# Tuning a helical minibinder against an EVE domain protein

The starting design is a 91-residue minibinder that rests two helices against an EVE domain-containing protein from Gammaproteobacteria.

Target sequence: MNYWLLKTEPEEFSIDDLQNKAGAEIWEGIRNYQARNIIRDQIELNDRVLIYHSSCKNVGVAGVGEISKAGYPCPYQFEKSHKYFDPKAESGSPRWYVMDVKFVEKFSSLVSLKQIKQESILKDMVLVKQGRLSVQPVTKDEFEKICSLGRSD

Starting binder: MSLKLKRKVLPAVFMEYGRLASKIADYIVAKHGEGSKEAKDFEEQANDYYEAIDKAIDRAGSVEELERVKRAIMRDIARQRERFERKLAAQ

Modelled complex:
Amino acid sequence: MNYWLLKTEPEEFSIDDLQNKAGAEIWEGIRNYQARNIIRDQIELNDRVLIYHSSCKNVGVAGVGEISKAGYPCPYQFEKSHKYFDPKAESGSPRWYVMDVKFVEKFSSLVSLKQIKQESILKDMVLVKQGRLSVQPVTKDEFEKICSLGRSD
Amino acid sequence: MSLKLKRKVLPAVFMEYGRLASKIADYIVAKHGEGSKEAKDFEEQANDYYEAIDKAIDRAGSVEELERVKRAIMRDIARQRERFERKLAAQ
């Protein structure tokens, strides 16, 4: 019922990687406390997510995913050899959370950040106002508008 | 105490601080670079502040206490914003 936007660097994990995944991907590496609380407290099974490519040549929304497992403790925060290890995390009091995301749709054309900023209905998106937040809320109207733009052309 | 009320208050407070923190991070990155020590130190400081907010709201035992805690946090955020804006104006 809820709608979100997830940021990913396509050189690390793209919409195509999600599409080619057999099953769901663990959406890992969230180390911002605001994003962590969204995953822990607000994200629900079957929520729809926009997949946003960031820190790359072609920045924008590339497609749609779906939450297939709601927020649970990140297993990697406790593994000393893992890149997402956190020495402050304790097994009885996890600091970081993940969720599972499965592929739904790759847009026929990427909805660029420039296009988003030009749309009056989209100009108040968290993406525009707080661009560093890697997990962020999206309204139903914003979600539908972005999907409409991505399915065009 | 209703968990439902805390789950409405906490995201709103986080979004208010998040808007400020994003601006401060942009300023630090513009000045010192992405991945700099200064940027990493601020990210850690922001996470500590978020965690403190989360705990303070969680500990509230009544609606009245929750409203008092919320107001105190919002005032503190406003003071941080004012300090940051004065820093920008001094350049």

On binder helix 1, F14 lies against the target's Y33, Q34 and N37, M15 meets its V126 and P137, and S22, A25 and D26 face its Q130–R132 loop. On helix 2, N47, Y50, E51 and D54 surround the target's Y33. All structures and binding effects here are computed, so however believable, they remain unmeasured predictions.

## R7Y and D54P

Changing R to Y at position 7 and D to P at position 54 is predicted to be very harmful. The candidate has no reliable bound pose. Binder R7 only grazes target D41 at the start, whereas D54 forms salt bridges with target R36 and R40. Proline removes that charge and may distort helix 2, but the mutations' effects can't be separated here.

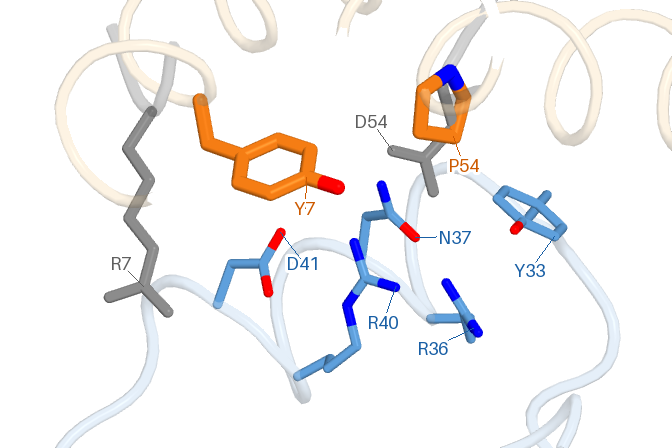
D54P and R7Y laid onto the earlier pose near target Y33, R36, N37, R40 and D41, with old side chains gray, new ones orange and target residues blue. The close-ups each come from a single predicted structure, whose polar contacts are dashed; the text goes by what most predictions agree on, which may be fewer bonds.

## A25Q

A to Q at position 25 is predicted to be harmless, with no real gain. Glutamine leans on target R132 as alanine does, so this helix 1 site seems to have room for it. The starting design remains the current lead.

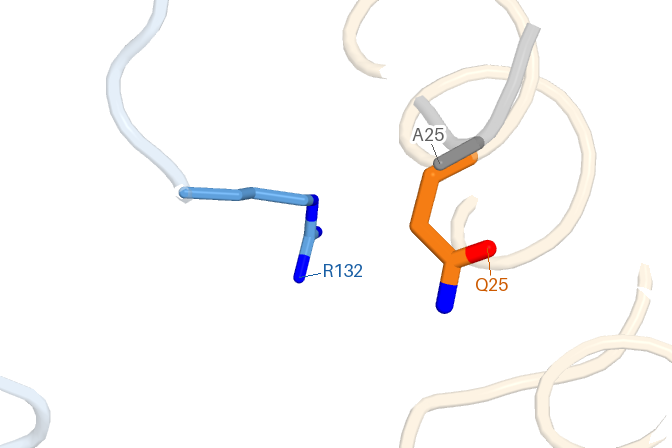
A25Q beside target R132.

## F14L

The prediction for F to L at position 14 is harmful. Phenylalanine spans target Y33, Q34 and N37, while leucine reaches only N37. This patch probably needs the ring's broad surface.

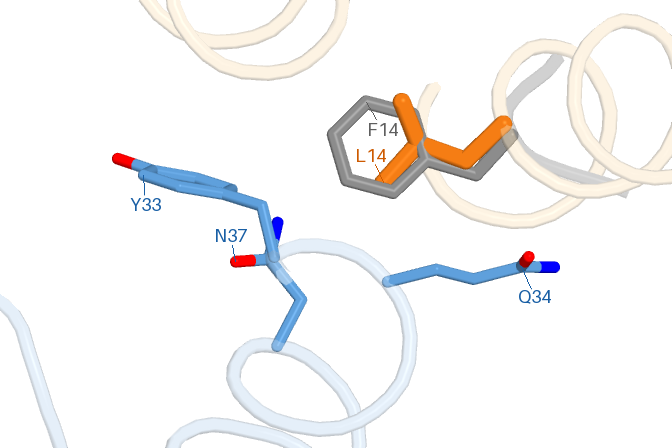
F14L with target Y33, Q34 and N37.

## F14H and D26F

Together, F to H at position 14 and D to F at position 26 are predicted to be severely harmful. No dependable pose emerges. Histidine is smaller and more polar than the original ring, and phenylalanine cannot replace the aspartate's salt bridge to target R132. Either could be responsible.

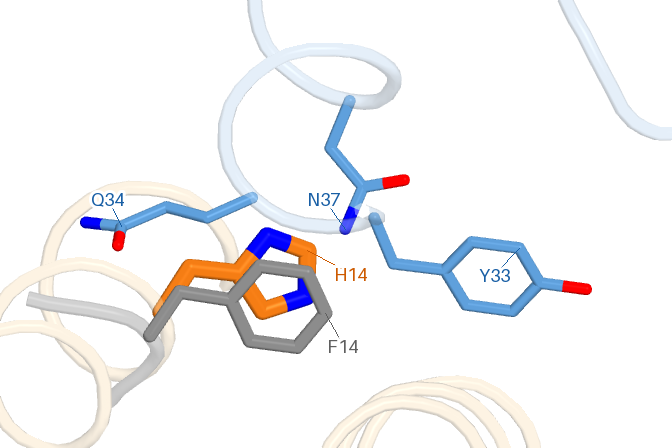
F14H near target Y33, Q34 and N37.

## Y50L

Y to L at position 50 is predicted to be helpful, and this candidate becomes the current lead. Leucine stays against target Y33 but gives up tyrosine's packing and hydrogen bond with target Q34. Meanwhile binder E51 gains a hydrogen bond to Y33, and binder D54 loses contact with it. A compact hydrophobic side chain may let helix 2 settle better, though the contacts alone don't establish that.

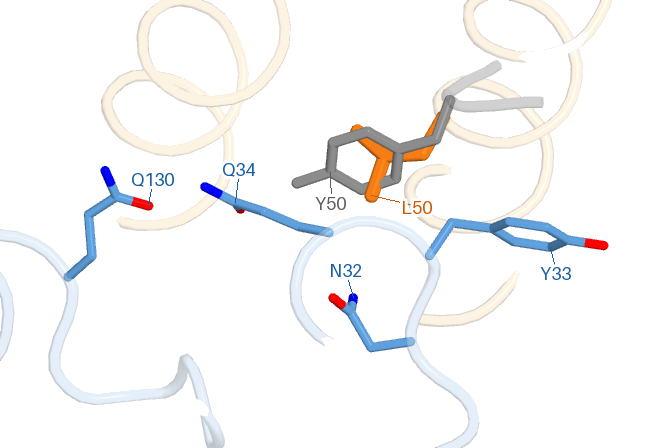
Y50L among target N32, Y33, Q34 and Q130.

## E51S

Swapping E to S at position 51 is predicted to be strongly harmful. Serine still touches target Y33, but the hydrogen bond to it and the salt bridge to target R95 disappear. Glutamate's reach and charge both appear to matter.

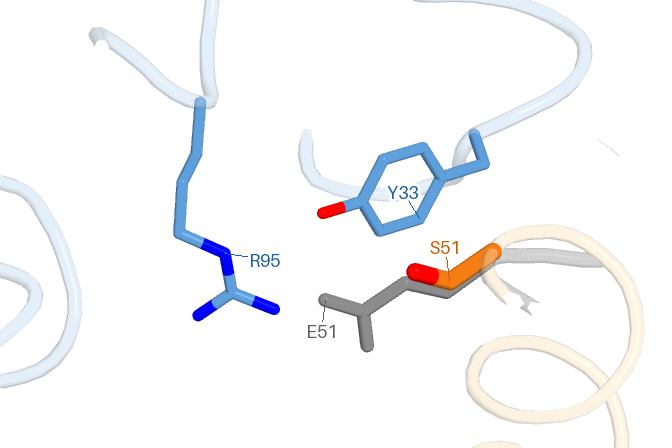
E51S with target Y33 and R95.

## V29D and E51R

V to D at position 29, combined with E to R at position 51, is predicted to be harmful. Where valine only brushes target R132, aspartate makes a salt bridge. Arginine, however, loses the hydrogen bond to target Y33 and puts a positive charge beside target R95. That repulsion is a plausible cause, consistent with the serine result, but neither mutation is tested alone.

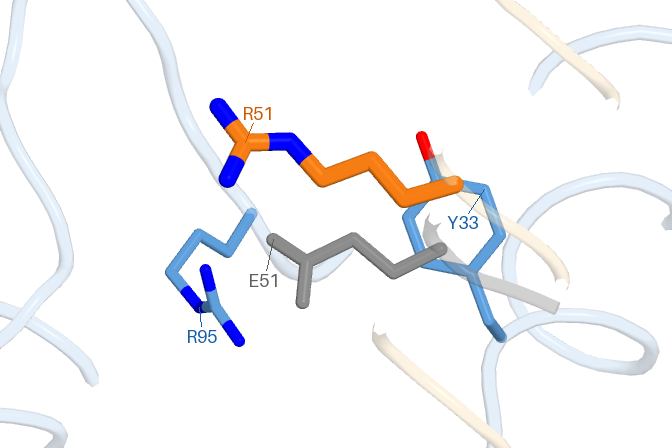
E51R next to target Y33 and R95.

## A25E

A to E at position 25 comes out as harmful in the prediction. Like alanine and glutamine, glutamate rests against target R132, and it forms no salt bridge despite the opposite charges. The contacts leave the drop unexplained.

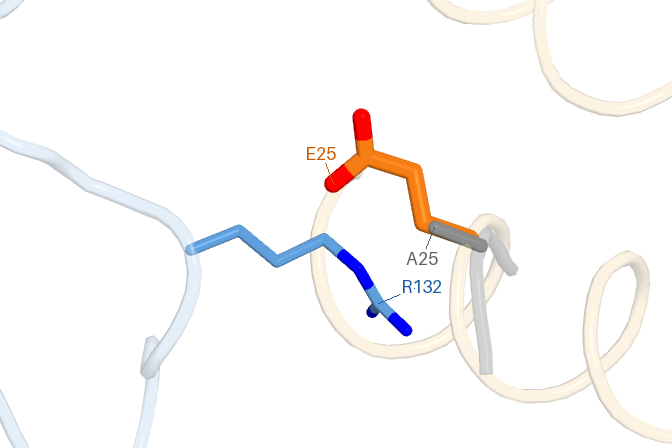
A25E beside target R132.

## G18T

G to T at position 18 is predicted to be highly harmful. Glycine hardly meets the target, whereas threonine contacts its Q34 and L133 and hydrogen-bonds to its Q130. Yet binder M15 comes off target P137, and binder L50 comes off target Y33. The added bulk probably wedges helix 1 out of place, costing more than the new contacts return.

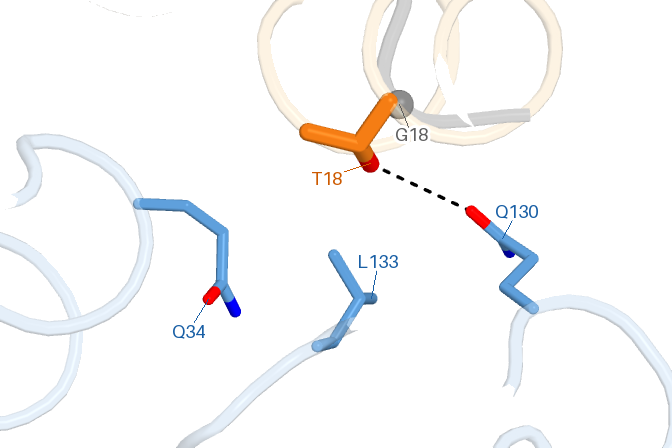
G18T with target Q34, Q130 and L133.

## S22E

With S to E at position 22, the predicted effect is helpful, so the current lead now carries Y50L and S22E. Serine only lies against target Q130. Glutamate keeps that contact, hydrogen-bonds to the backbone of target G131 and R132, and forms a salt bridge with R132, while binder E34 loses its own. Unlike the glutamate at position 25, this one seems placed to engage both the loop's backbone and its charge.

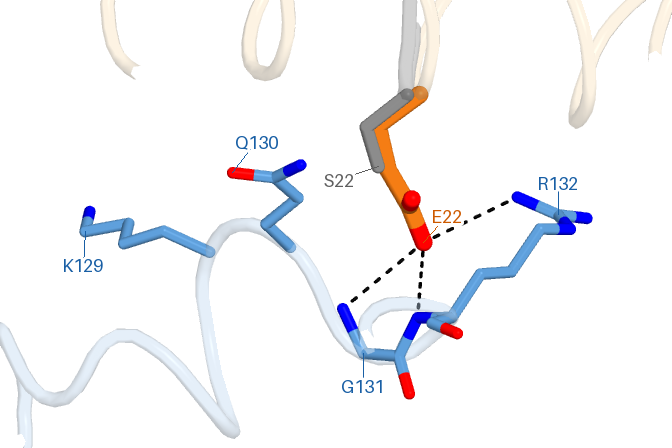
S22E at the target loop of K129, Q130, G131 and R132.

## E43H

E to H at position 43 is predicted to be harmful. The glutamate on helix 2 has no lasting target contact, while histidine touches target N32 and hydrogen-bonds to the backbone of target R31. Further along the helix, E51 loses its hydrogen bond to target Y33, and D54 its bond to target N37. The new edge contact may pull the helix out of a better position.

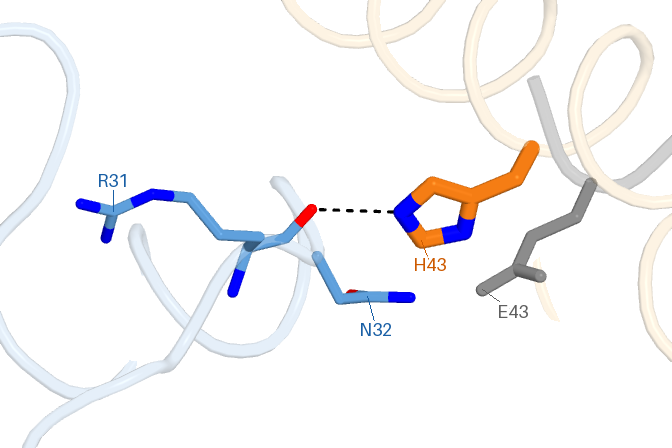
E43H near target R31 and N32.

## L5A and D26N

The pair L to A at position 5 and D to N at position 26 is predicted to be helpful, and both join the current lead. Neither residue at position 5 holds a steady target contact. At position 26, a hydrogen bond replaces the salt bridge to target R132. With binder E22 already pairing with that arginine, a neutral neighbor may ease crowding of negative charge, but the gain can't be assigned to either mutation.

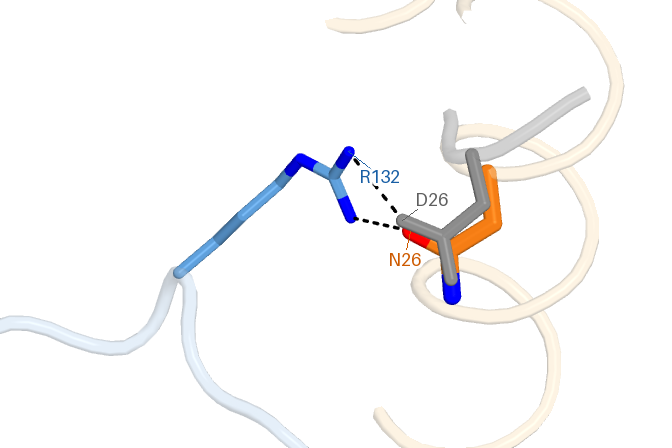
D26N beside target R132.

## R7Y

On its own, R to Y at position 7 is predicted to be very harmful. In the current lead, arginine forms a salt bridge with target D41 and lies against target R40 despite their like charges. Tyrosine merely touches D41, and binder E22 also loses its salt bridge to target R132. R7 may therefore steady helix 1 as a whole.

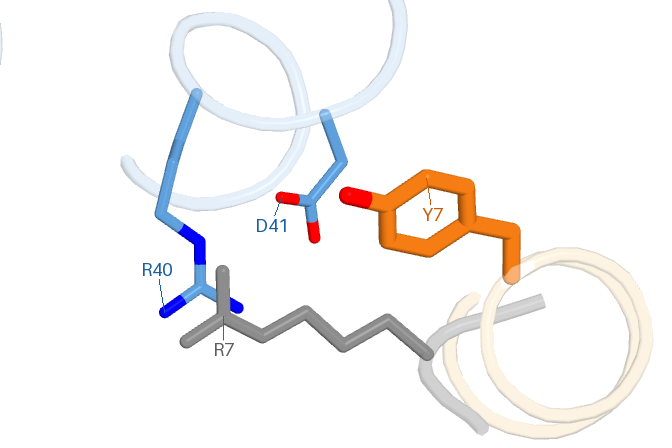
R7Y with target R40 and D41.

## E22N and L50H

Making E to N at position 22 alongside L to H at position 50 is predicted to be sharply harmful. Asparagine keeps a hydrogen bond to the backbone of target R132, but loses the salt bridge and the bond to target G131. Histidine touches target Y33 and Q34, much as the original tyrosine does, while binder F14 loses both. Lost charge and a ring competing with F14 could each contribute.

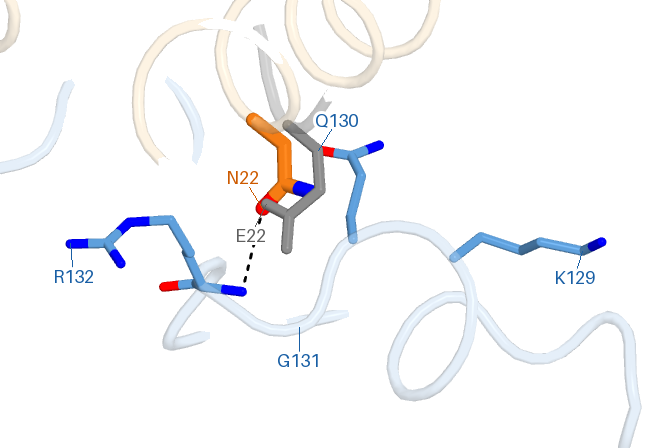
E22N at target K129, Q130, G131 and R132.

## M15H

For M to H at position 15, the prediction is extremely harmful. Methionine lies against target V126 and P137, whereas histidine leaves both and only skims target Q34. A stiff, polar ring is probably a poor substitute for a flexible chain on this hydrophobic patch.

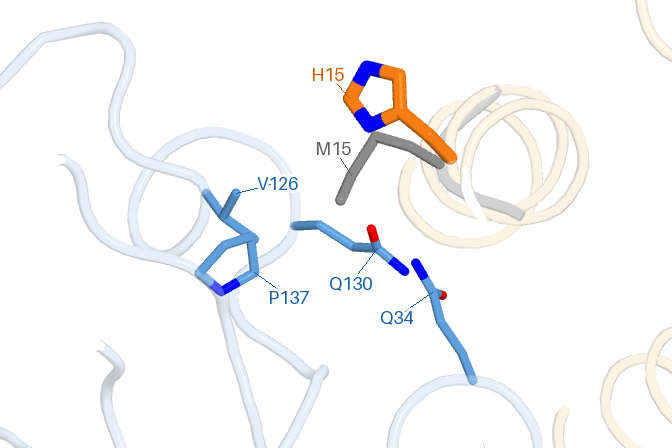
M15H with target Q34, V126, Q130 and P137.

## The resulting design

The best design carries L5A, S22E, D26N and Y50L. It is predicted to bind far better than the start, with a confidently modelled interface.

Final binder: MSLKAKRKVLPAVFMEYGRLAEKIANYIVAKHGEGSKEAKDFEEQANDYLEAIDKAIDRAGSVEELERVKRAIMRDIARQRERFERKLAAQ

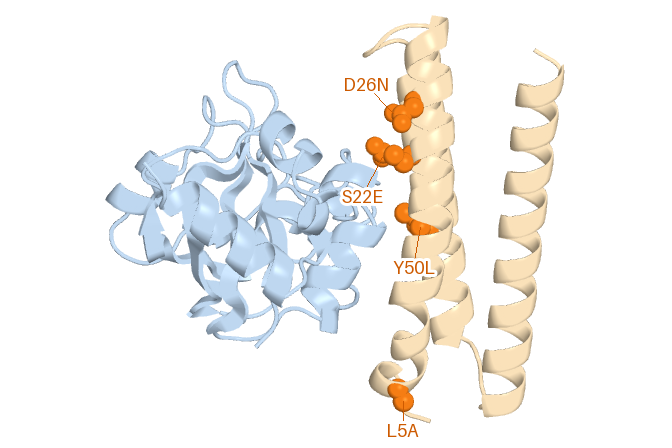
The final complex, with the target pale blue, the binder pale orange and side chains that differ from the start as orange spheres.

## What this target wants

On binder helix 1, the predictions favor phenylalanine at 14 over the target's Y33, Q34 and N37, methionine at 15 against its V126 and P137, and glycine at 18 for clearance. Arginine at 7 suits the target's D41, and glutamate at 22 suits its G131–R132 loop. Asparagine at 26 is favored too, though only tested alongside alanine at 5.

On helix 2, they favor leucine at 50 against the target's Y33 and glutamate at 51 reaching its Y33 and R95. N47 and D54 keep their polar contacts in the best design, though neither is mutated alone.

The predictions argue against bulk at 18, histidine at 15 or 43, glutamate at 25, a smaller side chain at 14, and removing the charge at 7 or 51. On this surface, a new contact seems worth little if it displaces those already in place.